A cysteine followed by a run of glycines forms an exposed stretch of backbone at the heart of this site, with helices on either side. The target is a 2Fe-2S iron-sulfur cluster binding domain-containing protein from Bacillales, and the binder is a nanobody, numbered sequentially along its chain. Every structure and binding effect here is a prediction from computer-generated interfaces, not a measurement.

Target sequence: MAKIQFQTSGKVVEFEAGVETNLLASAIRNNAELPYKCGGGLCGTCKIHVEEGAENLTKIRKHETHRLTEEQLANGYRLACMSFATGDVKVTWDGNVKVKENAKLKAHWESK

Starting nanobody: EVQLVESGGGLVQAGGSLRLSCVASGIISSLDIMAWYRQPPGNERDWVATILIGLLFYADSVKGRFTVSRDNAKNTLYLQMNSLEPEDTATYYCWDLFNNIWGQGTLVTVSS

Structure prediction before any mutation:
């Protein structure tokens, strides 16, 4: 068995080692609280940082560079929706809740 | 070398329905990681829907009106579009997110 450790929420998901397992799909199915929007790598909302086990993730896809710079990728950032684990991995993300829009803008729309 | 061919576009009156098809050919891993996008005339490409390993994601503007499905035996991804509005007028593209392959698009025109 291998583990995906979603460290920001504390959720741990076990899966069969060697079976490619999508990080976002696993997070959603196991309520790991990973943020997402489009599910397809274009919005950047599912950005994670790989703390351990980067060698166990599928290689970086070219279209990840539309949302992540080469520097971000080199520093361990990936998009969870485009990342598949085959072994143990530990990931984090910005765990503070960022309302999907600026709070001042939300209040503005609500006052109309 | 995956090729994607969209079809099913055309002219339809507001309130009508269309079903778009995206036929995949060549060597592909699966239709599990696909998206629909659209480009309205004179505008940027907009995300419509994503299928990610059994999970379905929809843009807010199409939720409840559009449905993604697939037929693996025919290597075909579908977009069922109901309750069409003039704002849905666009060239619709399917996208293989894993291989970063786009189709050539099919034009949908919704008249009022």
């Amino acid at each position: 068995m291998a583990k995906i450790q979603f460290q920001t929420s504390g959720k741990v998901v076990e899966f069969e080692a060697g079976v490619e397992t999508n990080l976002l799909a696993s997070a959603i199915r196991n309520n790991a609280e990973l943020p997402y929007k489009c599910g397809g790598g274009l919005c950047g909302t599912c950005k994670i940082h790989v703390e351990e086990g980067a060698e166990n993730l599928t290689k970086i896809r070219k279209h990840e560079t539309h949302r992540l710079t080469e520097e971000q990728l080199a520093n361990g950032y990936r998009l969870a929706c485009m990342s598949f684990a085959t072994g143990d991995v530990k990931v984090t993300w910005d765990g503070n809740v960022k309302v999907k829009e600026n709070a001042k803008l939300k209040a503005h729309w609500e006052s109309k | 070398e995956v090729q994607l061919v969209e079809s099913g576009g055309g002219l339809v009156q507001a309130g009508g329905s269309l079903r778009l098809s995206c036929v995949a050919s060549g060597i592909i891993s699966s239709l599990d990681i696909m998206a629909w996008y659209r480009q309205p005339p004179g505008n940027e490409r907009d995300w419509v829907a994503t299928i990610l390993i059994g999970l379905l994601f929809y843009a807010d503007s199409v939720k409840g009106r559009f449905t993604v499905s697939r037929d693996n035996a025919k290597n075909t991804l579908y977009l069922q579009m109901n309750s069409l509005e003039p704002e849905d007028t666009a060239t619709y593209y399917c996208w293989d997110l894993f291989n970063n392959i786009w189709g050539q698009g099919t034009l949908v025109t919704v008249s009022s």

Problem: The binder's Phe57 (CDR2) lies against the target's Ile28, Tyr36, Cys38 and Gly39. In CDR3, Leu97 meets the target's Gly40, His63 and Met82, while Asn100 grazes His63. True or false: F57I+L97N+N100S would boost predicted affinity.

Solution: True, predicted affinity goes up, and all three substitutions carry forward. Ile57 keeps only Tyr36, but Asn97 hydrogen-bonds to the target's Arg61 and Gly40 backbone, and Ser100 to His63. These polar contacts may help, though no substitution can be credited alone.

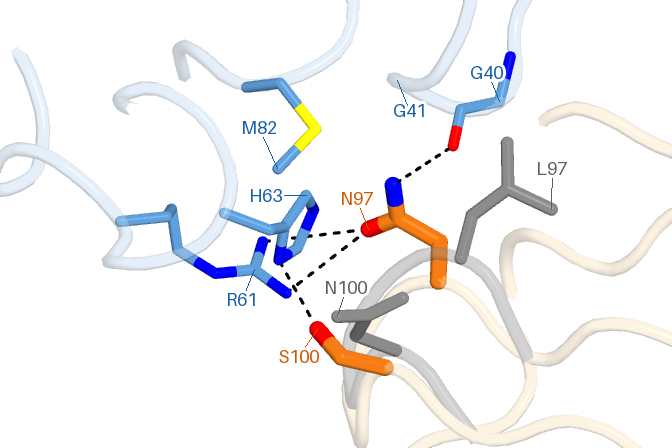
L97N and N100S near the target's Gly40, Arg61 and His63, with old side chains gray, new ones orange and target residues blue. Each close-up shows one of several predicted models, with close polar atoms joined by dashes; the text goes by what most predictions agree on, which may be fewer bonds.

Problem: The binder's Gly54 (CDR2) barely reaches the target's Arg29. Does G54F strengthen or weaken the modelled complex?

Solution: It weakens it. The ring gains no real contact, and neighboring Ile53 loses its backbone hydrogen bond to Arg29. The loop may need glycine's flexibility.

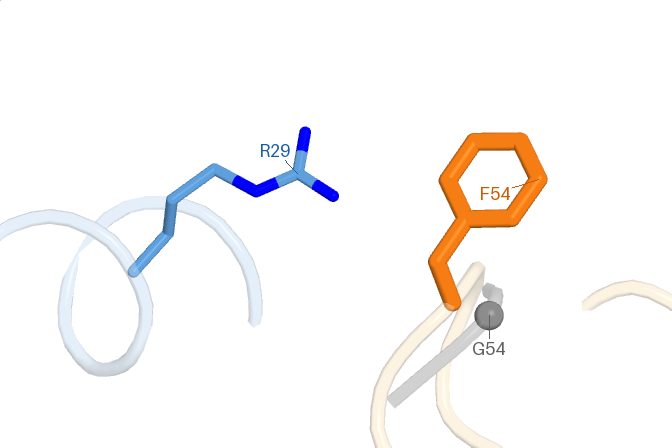
G54F beside the target's Arg29.

Problem: The binder's Thr50 (CDR2) hydrogen-bonds to the backbone of the target's Cys38. Might the T50M variant be expected to bind more poorly?

Solution: Yes, much poorer binding is expected. Methionine rests on the target's Gly39 but has no hydroxyl to keep that bond, and the binder's Trp95 loses its bond to the Gly40 backbone. Exposed backbone seems to favor a small hydrogen-bond donor.

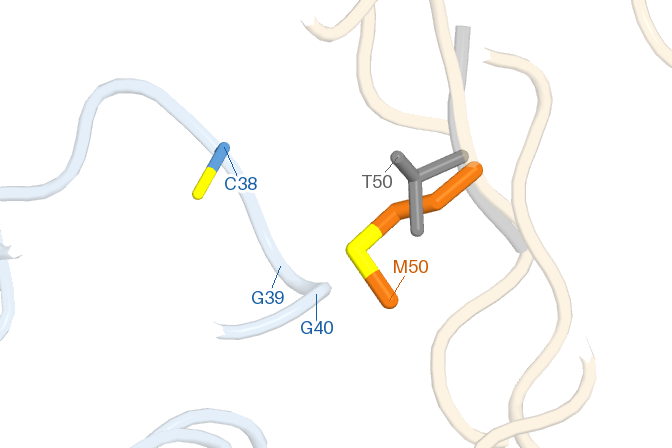
T50M with the target's Cys38, Gly39 and Gly40.

Problem: The binder's Leu52 (CDR2) sits against the target's helical Leu24 and Ala25. Is L52D a predicted improvement over the best design so far?

Solution: No, it is a large step backward, with no reliable docking arrangement. Burying a charge against this nonpolar patch is probably costly.

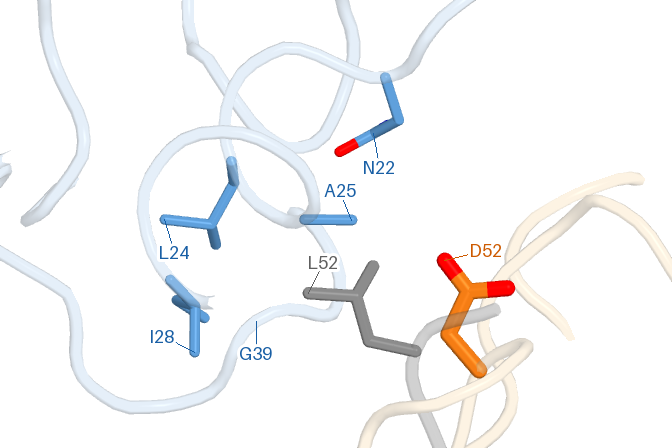
L52D laid onto the earlier pose, near the target's Leu24 and Ala25.

Problem: The binder's Leu55 (CDR2) covers Ala25, Ile28 and Arg29 on the same target helix. Which direction does predicted affinity move with L55I?

Solution: Upward, and Ile55 is kept. It touches the same residues, so the contacts alone do not explain the gain. Its earlier branch point may fit the helix more snugly.

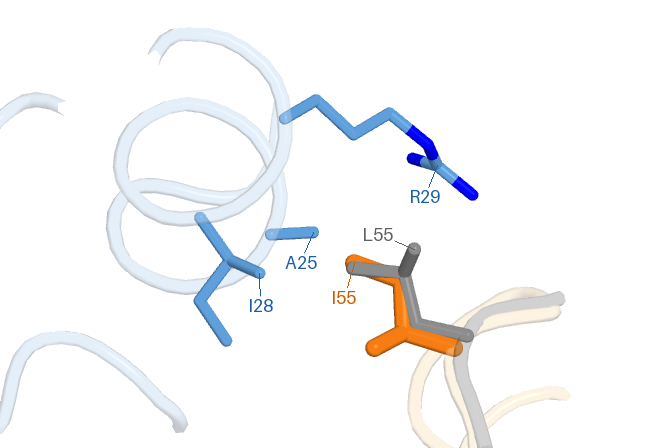
L55I against the target's Ala25, Ile28 and Arg29.

Problem: The binder's Ile55 now occupies that patch. If you tried I55F, what outcome for modelled binding would you anticipate?

Solution: A steep decline. Phenylalanine keeps Ile28 and Arg29 but gives up Ala25, which the binder's Ile53 picks up. Being hydrophobic is apparently not enough, and the ring may be too bulky.

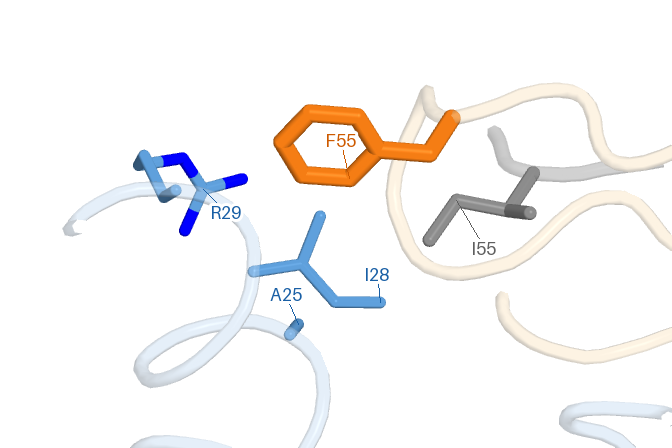
I55F against the target's Ala25, Ile28 and Arg29.

Problem: The binder's Phe98 (CDR3) only brushes the target's Arg61. True or false: F98L would raise predicted affinity.

Solution: False; predicted affinity stays about level, and Phe98 remains. Leu98 hydrogen-bonds to Arg61 through its own backbone, which needs no particular side chain. The ring seems dispensable in this setting.

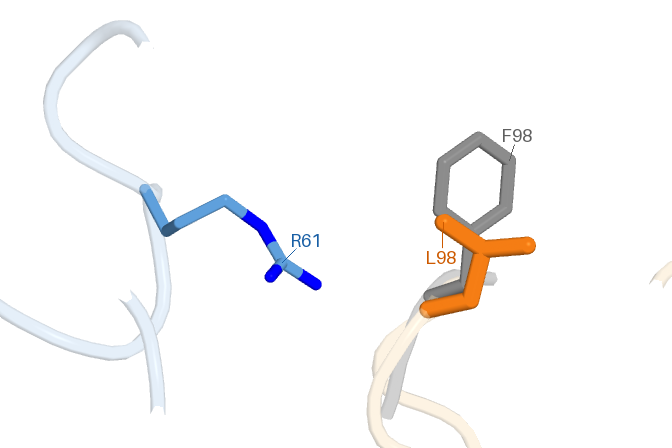
F98L beside the target's Arg61.

Problem: The binder's Ile33 (CDR1) lightly touches the target's Asn22, Gly39, Gly40, Cys81 and Phe84. Does I33F strengthen or weaken the predicted complex?

Solution: It weakens it. Phe33 settles against Phe84, but the binder's Ile53 loses its own contact there. The rigid ring may simply displace a useful neighbor.

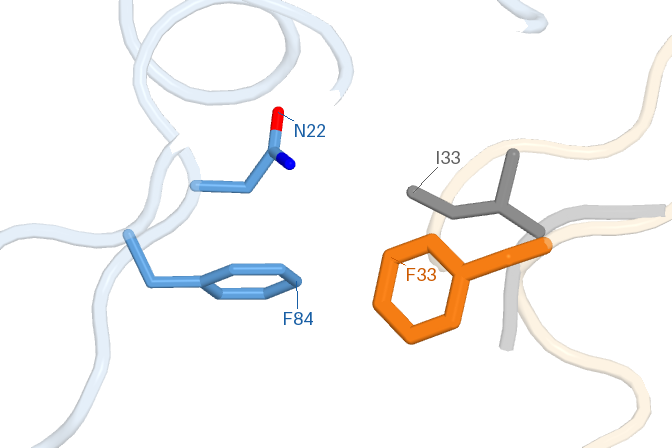
I33F near the target's Asn22 and Phe84.

Problem: The binder's Ser100 (CDR3) rests on the target's His63 and hydrogen-bonds to it. Might S100R be expected to bind more poorly?

Solution: Yes, poorer binding is expected. Arginine still touches His63 but loses the hydrogen bond and brings positive charge close to the target's Arg61, which likely repels it.

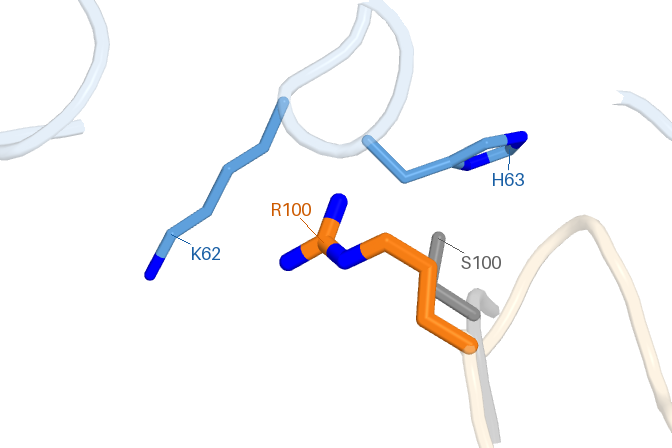
S100R with the target's Lys62 and His63.

Problem: In the current model, the binder's Asn97 (CDR3) hydrogen-bonds to the target's Arg61, His63 and Gly40 backbone, and touches Met82. Is N97K a predicted improvement over the best design so far?

Solution: No, it is a major step backward. Lysine bonds to the backbone of the target's Cys81 and keeps a main-chain link to His63, but the bonds to Gly40 and Arg61 disappear. A long, positive side chain probably suits this basic neighborhood poorly.

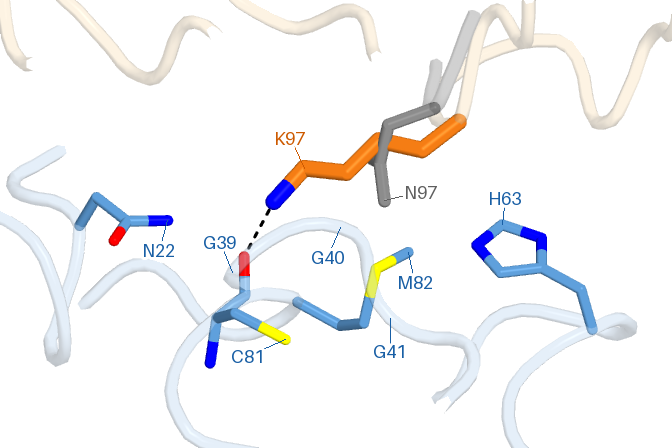
N97K among the target's Gly40, His63, Cys81 and Met82.

Problem: The binder's Thr50 holds the target's Cys38 backbone and Gly39, Ile55 covers the Ala25 helix, and Ser100 bonds to His63. Which direction does predicted affinity move with T50S+I55R+S100G?

Solution: Sharply downward, and the pose shifts. Ser50 preserves the Cys38 bond, Arg55 touches Ile28 and bonds to the target's Tyr36, and Gly100 loses His63. The binder's Leu52 leaves Leu24 and Ala25. A new salt bridge from the binder's Asp32 to Arg29 apparently cannot compensate, though blame cannot be assigned to one substitution.

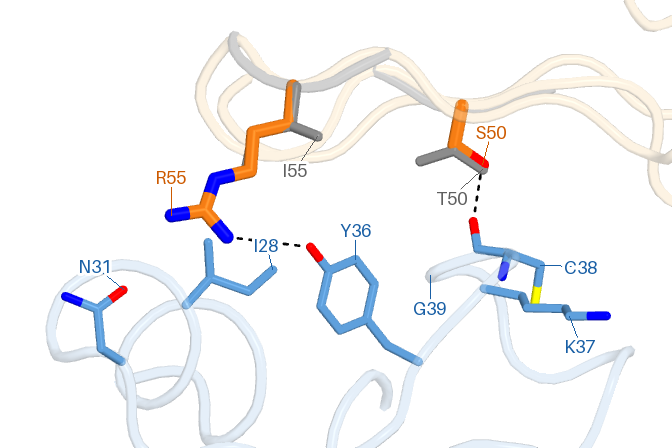
I55R and T50S near the target's Ile28, Tyr36 and Cys38.

Problem: Alongside Ile55 on the helix, the binder's Ile57 touches the target's Tyr36. Trp95 (CDR3) meets the target's Leu42 and His63 and bonds to the Gly40 backbone. If you tried I55K+I57W+W95Q, what would you anticipate for modelled binding?

Solution: A severe decline, with no dependable pose. Charge at 55, bulk at 57 and lost hydrophobic surface at 95 are all plausible causes that this candidate cannot separate.

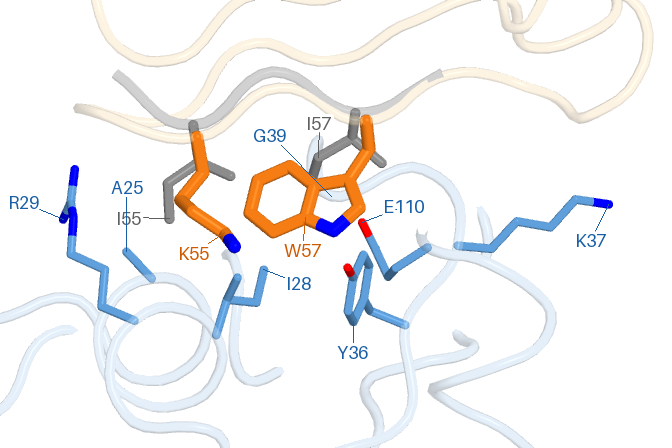
I57W and I55K laid onto the earlier pose, near the target's Ile28, Arg29 and Tyr36.

Problem: The binder's Thr50 still bonds to the target's Cys38 backbone and touches Gly39. True or false: T50D would boost predicted affinity.

Solution: False; predicted affinity falls steeply, and no convincing pose emerges. Aspartate is small and polar, but it is charged and normally cannot donate a hydrogen bond. As with methionine, the missing hydroxyl may matter.

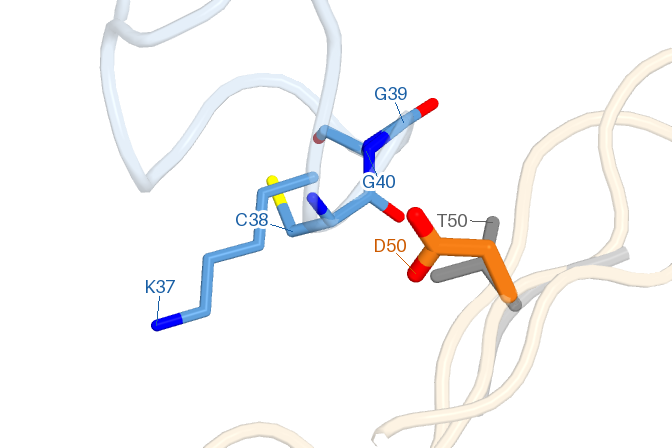
T50D laid onto the earlier pose, beside the target's Cys38 and Gly39.

Problem: The binder's Trp95 spans the target's Leu42 and His63 while bonding to the Gly40 backbone. Does W95L strengthen or weaken the modelled complex?

Solution: It strengthens it, and Leu95 is kept. Leucine only grazes Leu42 and His63, and both it and the binder's Asn97 lack the earlier Gly40 bond. However, Asn97 now nestles against Gly40 and His63, and Phe98 reaches the target's Phe84. Removing bulk may let CDR3 seat better.

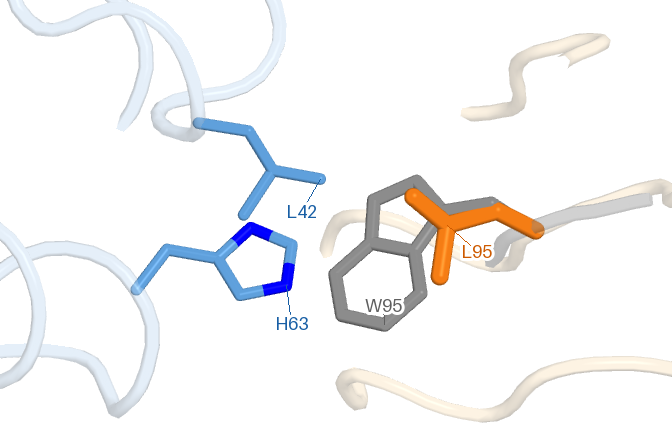
W95L near the target's Leu42 and His63.

Problem: The binder's Ile33 (CDR1) now leans on the target's Phe84. Might I33M be expected to bind more poorly?

Solution: No; it should bind better by prediction, and Met33 carries forward. Its partner is still Phe84, so the contacts offer no clear explanation. Flexible methionine may adapt to a space that suits phenylalanine poorly.

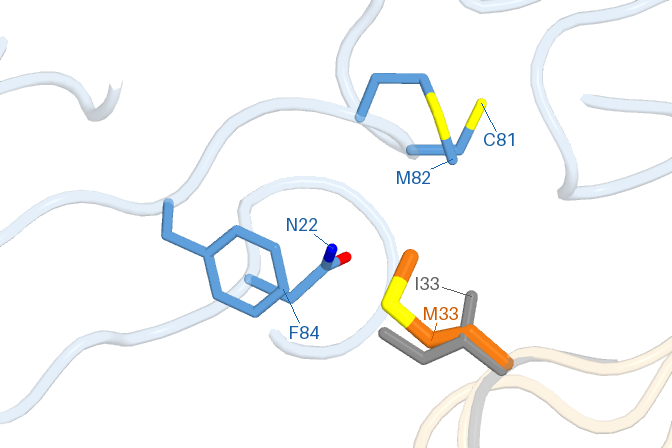
I33M near the target's Asn22, Met82 and Phe84.

Problem: The binder's Leu52 (CDR2) remains against the target's Leu24 and Ala25. Is L52R a predicted improvement over the best design so far?

Solution: No, it is a big step backward, and the model finds no trustworthy pose. With both charges faring badly here, the patch appears to need a nonpolar partner.

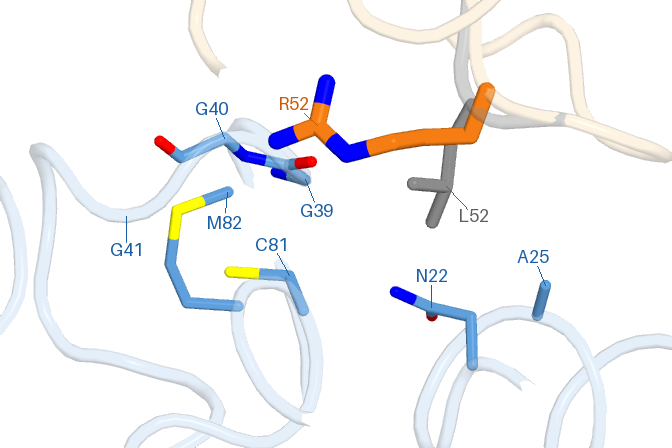
L52R laid onto the earlier pose, near the target's Asn22, Ala25 and Gly39.

The best design overall carries I33M+L55I+F57I+W95L+L97N+N100S. It is predicted to bind far better than the starting nanobody, with a confidently modelled interface.

Final sequence: EVQLVESGGGLVQAGGSLRLSCVASGIISSLDMMAWYRQPPGNERDWVATILIGILIYADSVKGRFTVSRDNAKNTLYLQMNSLEPEDTATYYCLDNFNSIWGQGTLVTVSS

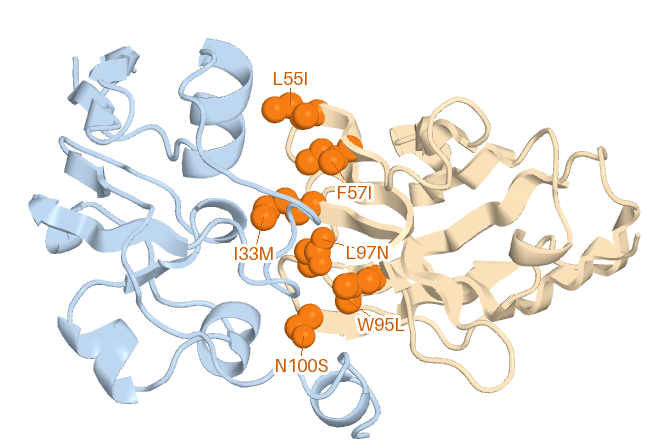
The final complex, with the target pale blue, the binder pale orange and side chains that differ from the start as orange spheres.

Against the target's Leu24, Ala25, Ile28 and Arg29, the predictions favor aliphatic side chains: leucine at binder position 52 and isoleucine at 55, with glycine left at 54. For the target's Cys38 backbone, they favor threonine's small hydroxyl-bearing side chain at 50. Flexible methionine at 33 suits the target's Phe84, and leucine is preferred to tryptophan at 95, beside Leu42. Near the target's Arg61 and His63, compact, neutral polar residues at 97 and 100 fare well, while 98 accepts leucine or phenylalanine.

The same predictions argue against either charge at 52, methionine or aspartate at 50, phenylalanine at 33, 54 or 55, and positive side chains at 97 or 100.